Biochemist: The target is a DUF427 domain-containing protein, or possibly one domain of it: MTKTGKARAVVKGTTVAEATEWEEVEGNVYFPPSSVRAEVLEKAELTTFCPWKGTASYYTLKVGDEKLENAAWYYPTPKDAAKEIKDHVAFYKSKVTVTVEVYQVSQEECK

The starting minibinder is: QSPMEEMLAVYREAIDRLPDPETREEFEEIMQEISDAYHDLHVYLFDNREDFSAEERAAYEEAIDRLSRQYQAIKEEKLARFQ

Co-folded model of the target and the binder:
Amino acid sequence: MTKTGKARAVVKGTTVAEATEWEEVEGNVYFPPSSVRAEVLEKAELTTFCPWKGTASYYTLKVGDEKLENAAWYYPTPKDAAKEIKDHVAFYKSKVTVTVEVYQVSQEECK
Amino acid sequence: QSPMEEMLAVYREAIDRLPDPETREEFEEIMQEISDAYHDLHVYLFDNREDFSAEERAAYEEAIDRLSRQYQAIKEEKLARFQ
Repeated sequence: MTKTGKARAVVKGTTVAEATEWEEVEGNVYFPPSSVRAEVLEKAELTTFCPWKGTASYYTLKVGDEKLENAAWYYPTPKDAAKEIKDHVAFYKSKVTVTVEVYQVSQEECK
Repeated sequence: QSPMEEMLAVYREAIDRLPDPETREEFEEIMQEISDAYHDLHVYLFDNREDFSAEERAAYEEAIDRLSRQYQAIKEEKLARFQ
């Protein structure tokens, strides 16, 4: 489901992703690829298979002196049910702080 | 008990609790726990792959997949009744 507002992923005080629109699937925040700082991403060897979403690939995050192995994942070739999250990056919450503030855009703001 | 078996138990127990919540918020919190446990299992299995034979890794992956299918079935049934 597409959400609007402010979503942010932070590693030890450093913002690694920030978006005003994102997808939420199964309680995970999927950041558009353009909203993620590409310089902190290093492709990892791990892949996993989800029957509904397809094969996930993983990133290791390198932020300053921190190296967080397999701390993010994405679906480069998702199945049809998950096509909205193609190449979106989700972060493993035990390693990365993810916060969201969902905005409601009301007709009252247009009055 | 091995770390793999402990994490499988966490995953299974979270899935078993998925029918319990009375609110949408609690239901979503349990789904997040299930997602975290799923990723814990795969990350551990990969990071420690030298400790497992190929047959053991395949067996654990099948166990995870079986639990994942159980989760999806419960989620779909609960969502239909919930909303």

All structures and binding effects here are computed rather than measured, so they may be mistaken.

What does H42Q/F46E do to the binder?

Structural biologist: It ranks worse. In the starting design, our first reference, H42 rests against target T48, and F46 against target E45 and L46. The candidate has no reliable bound pose. Losing these rings and placing an acid near E45 could both hurt, but the swaps can't be separated.

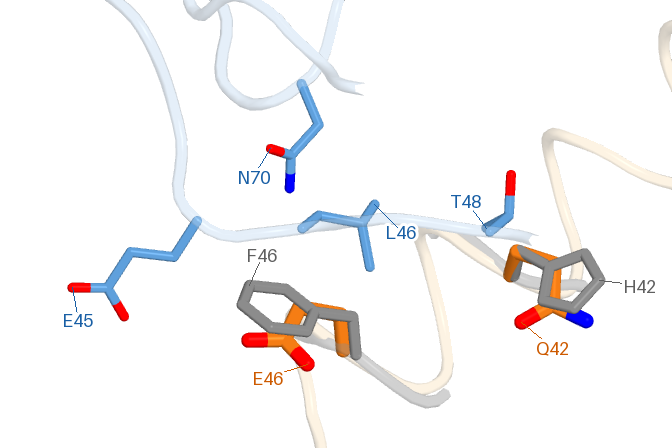
H42Q/F46E near target E45, L46 and T48, with old side chains gray, new ones orange and target residues blue. Dashes in these pictures mark polar contacts in a single prediction; the description keeps to bonds found in a majority of the models.

Biochemist: And D40L/D47H?

Structural biologist: Predicted binding is weaker, again with an uncertain pose. Binder D47 sits near the like-charged target E69, so histidine might ease repulsion. But leucine cannot keep D40's hydrogen bond to target Y92, which may matter more.

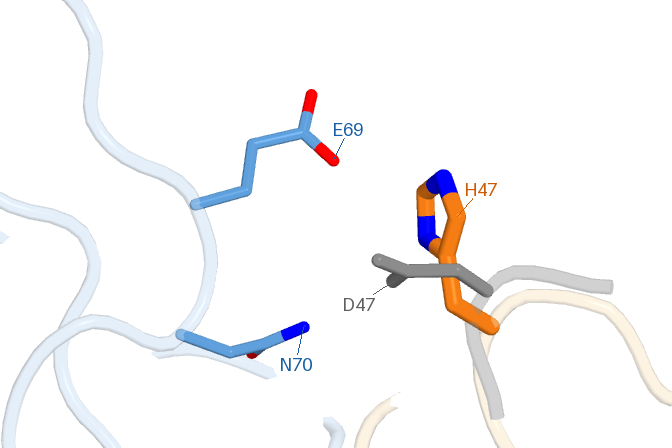
D47H beside target E69 and N70.

Biochemist: What about Q32A/V43L?

Structural biologist: It ranks better and becomes the reference. Alanine gives up Q32's packing on target G27 and K93 and its hydrogen bond to K93. V43 only grazes target L46 and N70, whereas the longer leucine packs against target Y92. Binder S68 also gains contact with target P51. The added packing is a plausible cause, though neither swap is tested alone.

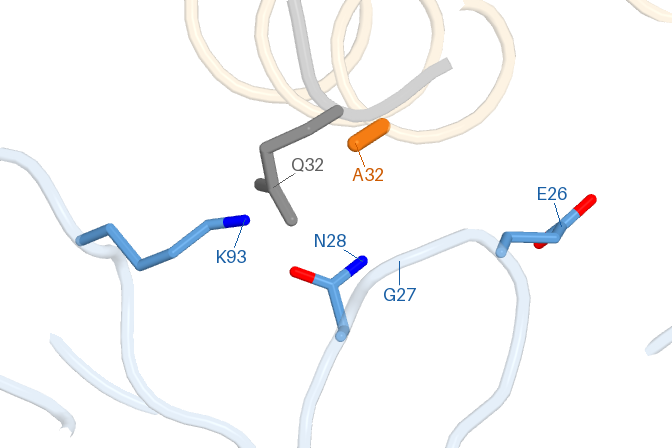
Q32A near target E26, G27 and K93.

Biochemist: How does R49K/K75E fare?

Structural biologist: It is a poorer predicted binder, with no dependable pose. R49 has no lasting target contact. K75, on the binder's third helix, forms a salt bridge with target E26 and lies against target W52, so reversing its charge is the likelier problem.

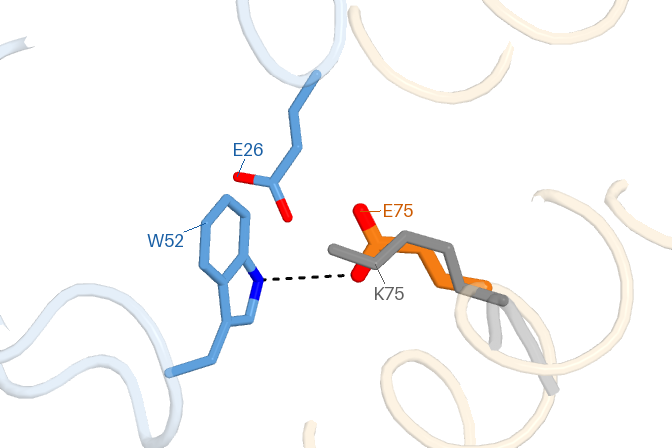
K75E near target E26 and W52.

Biochemist: What happens with A9Q?

Structural biologist: The ranking is essentially unchanged, so the reference stays. This position is on the binder's first helix, and neither side chain engages the target.

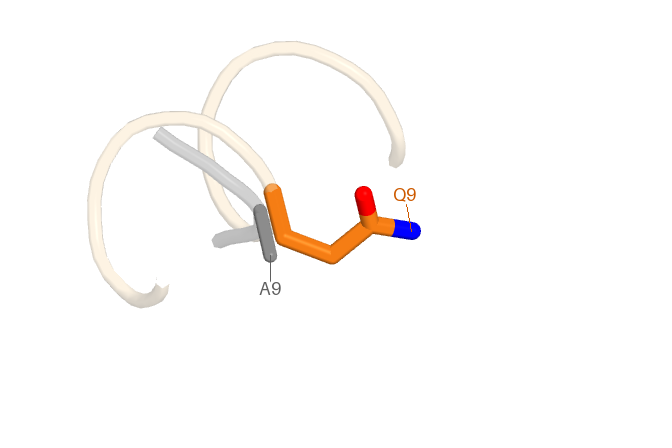
A9Q, with no target residue close enough to draw.

Biochemist: And K75E by itself?

Structural biologist: It is predicted to weaken binding, and the pose is again unreliable. So this swap is damaging even without R49K, probably because it replaces attraction to target E26 with repulsion and shortens the chain lying against W52.

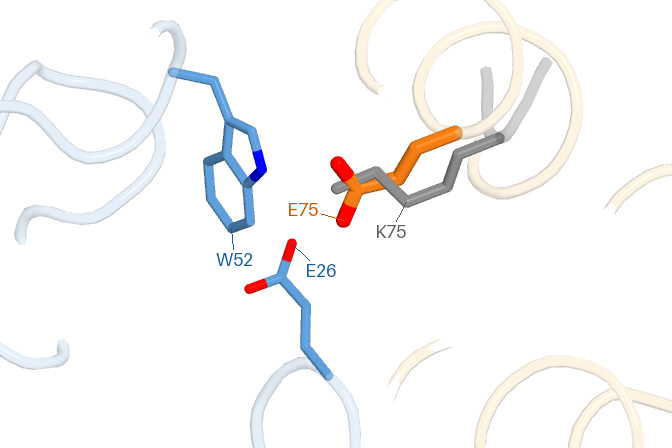
K75E beside target E26 and W52.

Biochemist: What does F46Y do?

Structural biologist: Predicted binding is stronger, and we carry it forward. Tyrosine keeps phenylalanine's packing on target L46 and also reaches target N70. A ring with a polar tip may suit this partly polar loop surface, though no new hydrogen bond appears.

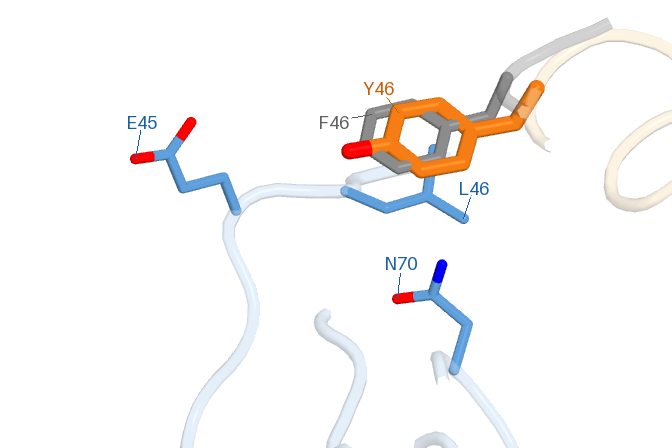
F46Y near target E45, L46 and N70.

Biochemist: How about H39R?

Structural biologist: It is a better predicted binder and the new reference. Histidine packs against target W73 and Y92. Arginine keeps both and extends to target Y58, adding packing and a hydrogen bond. Its long chain and flat, positively charged tip seem well matched to this aromatic cluster.

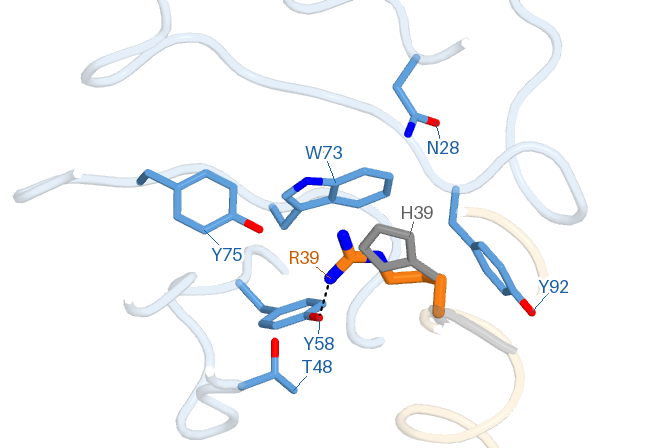
H39R among target Y58, W73 and Y92.

Biochemist: What comes of S35T/Y46E?

Structural biologist: It ranks far worse. Threonine retains serine's hydrogen bond to target N28 and adds packing on target E26, while glutamate still touches target L46. Elsewhere, binder K75 regains its intermittent salt bridge with E26, but binder D36 loses one with target K93, and binder R69 and Q72 leave target P51. An acid is probably a poor substitute for a ring against leucine, though S35T may share the blame.

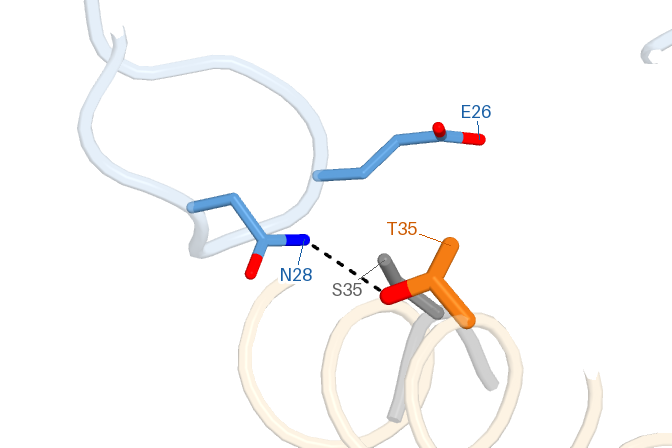
S35T beside target E26 and N28.

Biochemist: And L43I/K75L?

Structural biologist: Predicted binding is weaker. Isoleucine keeps leucine's contact with target Y92 and adds target Y58, while L75 lies against target W52 as lysine does. These contacts don't explain the decline. Branching near the helix backbone at 43 or losing the charge at 75 might contribute.

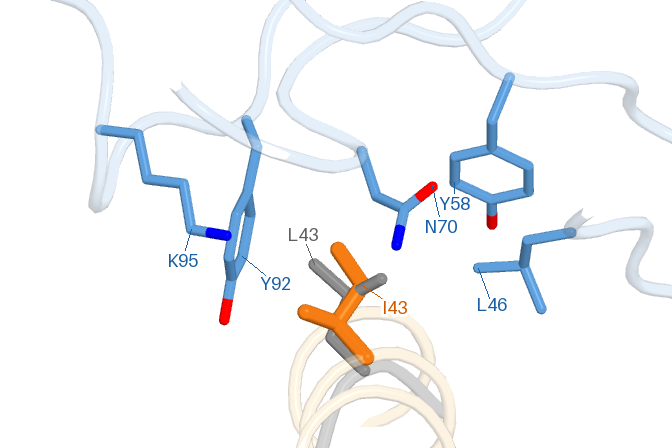
L43I near target Y58 and Y92.

Biochemist: What does Y38F change?

Structural biologist: It is predicted to weaken binding sharply. The hydroxyl of binder Y38 hydrogen-bonds to the backbone of target F49. Without it, the ring only brushes target T48 and F49, and a restored salt bridge from binder K75 to target E26 doesn't compensate. That hydroxyl appears to anchor the second helix to the target's strand.

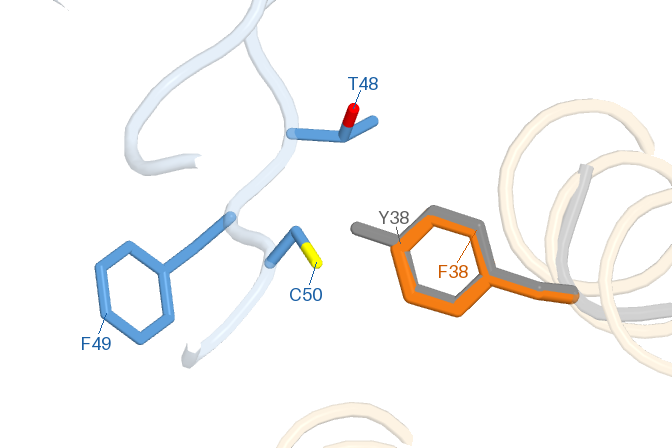
Y38F beside target T48, F49 and C50.

Biochemist: What about A32G?

Structural biologist: It ranks far worse. Both residues make only glancing contact with target E26 and G27, and binder K75 again pairs with E26, so the contacts offer no explanation. Glycine's flexibility may destabilize the binder's second helix, which carries much of the interface.

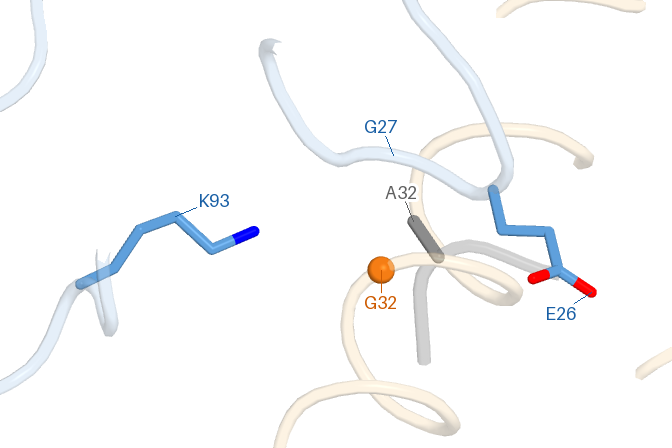
A32G near target E26, G27 and K93.

Biochemist: How does S35T/D65Q do?

Structural biologist: It is a poorer predicted binder. T35 again keeps the bond to target N28 and touches target E26. D65 skims target F49 and P51, whereas glutamine hydrogen-bonds to the F49 backbone. Binder E28 and Q72 gain hydrogen bonds to target G27 and W52, and binder A32 settles against G27.

However, binder D36 loses its salt bridge to target K93, binder R39 its packing on target Y58, and binder K75 its packing on W52. Both S35T candidates lose that salt bridge, hinting that the extra methyl shifts the helix, but neither isolates the swap.

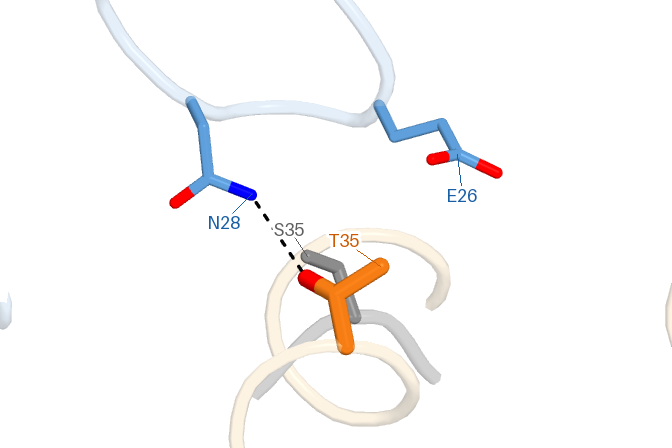
S35T near target E26 and N28.

Biochemist: And L43R?

Structural biologist: Predicted binding is much weaker, with no trustworthy pose. Leucine offers a compact, nonpolar surface to target Y92. Arginine may crowd that spot and bring its charge too close to target K95.

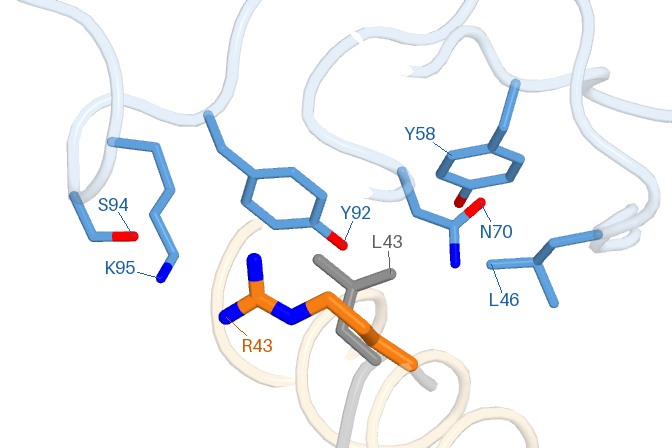
L43R near target Y58, Y92 and K95.

Biochemist: What does R69Y do?

Structural biologist: It is predicted to strengthen binding and joins the reference. Binder R69 packs on target P51, while tyrosine covers both P51 and target F49. An aromatic ring plausibly fits these nonpolar rings better than a charged chain does. Elsewhere, binder S35 gains contact with target E26, and binder D47 comes near the like-charged target E69.

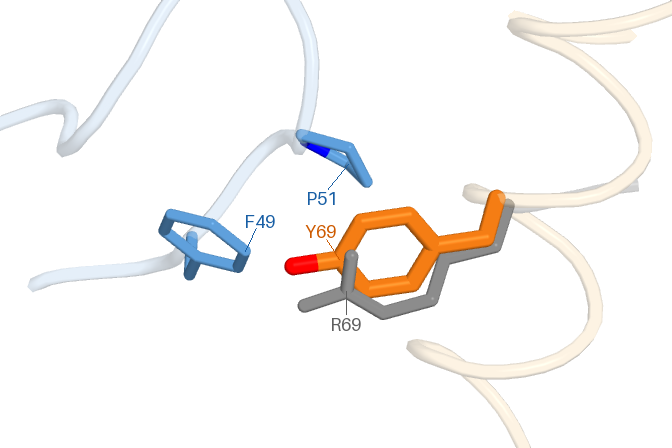
R69Y beside target F49 and P51.

Biochemist: And E26Q/S68G?

Structural biologist: It ranks about the same, so neither swap is kept. Binder position 26 has no persistent target contact either way. Glycine loses most of serine's packing on target P51, while binder Y71 gains contact with target W52 and binder D47 moves away from target E69. These changes may offset one another.

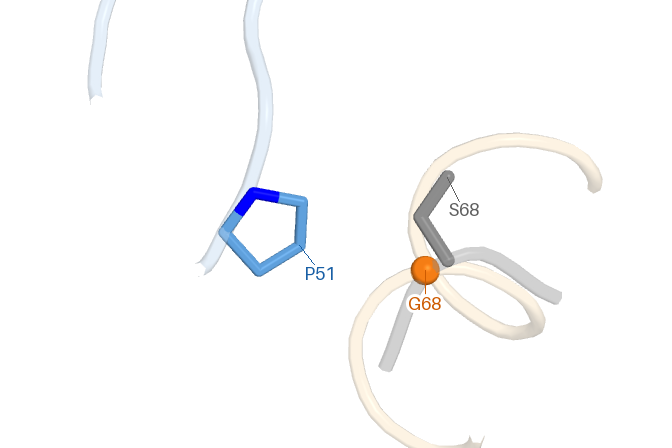
S68G beside target P51.

Biochemist: Which design comes out best overall?

Structural biologist: The one carrying Q32A/H39R/V43L/F46Y/R69Y. It ranks far better than the start, and its interface is predicted with confidence. Its sequence is: QSPMEEMLAVYREAIDRLPDPETREEFEEIMAEISDAYRDLHLYLYDNREDFSAEERAAYEEAIDRLSYQYQAIKEEKLARFQ

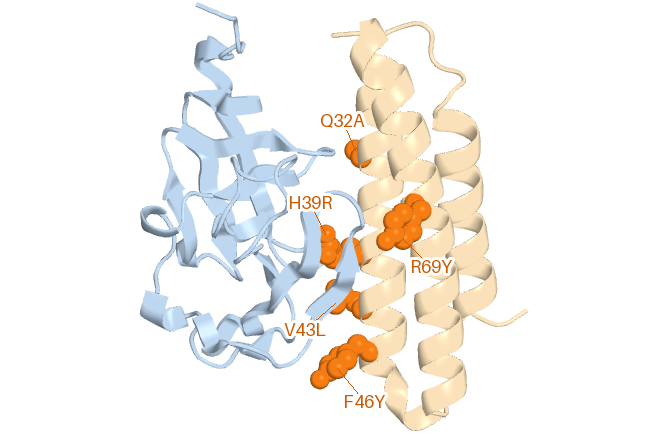
The final complex, with the target pale blue, the binder pale orange and side chains that differ from the start as orange spheres.

Biochemist: So what does this target want from a binder?

Structural biologist: On the binder's second helix, the predictions favor tyrosine at 38 to bond with the target's F49 backbone, arginine at 39 against target Y58, W73 and Y92, leucine at 43 against Y92, and tyrosine at 46 against target L46. Around them, binder S35, D36, D40 and H42 meet target N28, K93, Y92 and T48 respectively, though their individual contributions are untested.

On the third helix, they favor tyrosine at 69 over target F49 and P51, and retaining lysine at 75 near target W52 and E26. Binder S68, Y71 and Q72 complete that patch.

They disfavor removing the hydroxyl at 38, or placing glycine at 32, arginine at 43 or glutamate at 75. Glutamate at 46 and threonine at 35 also look risky, though both appear only alongside other swaps.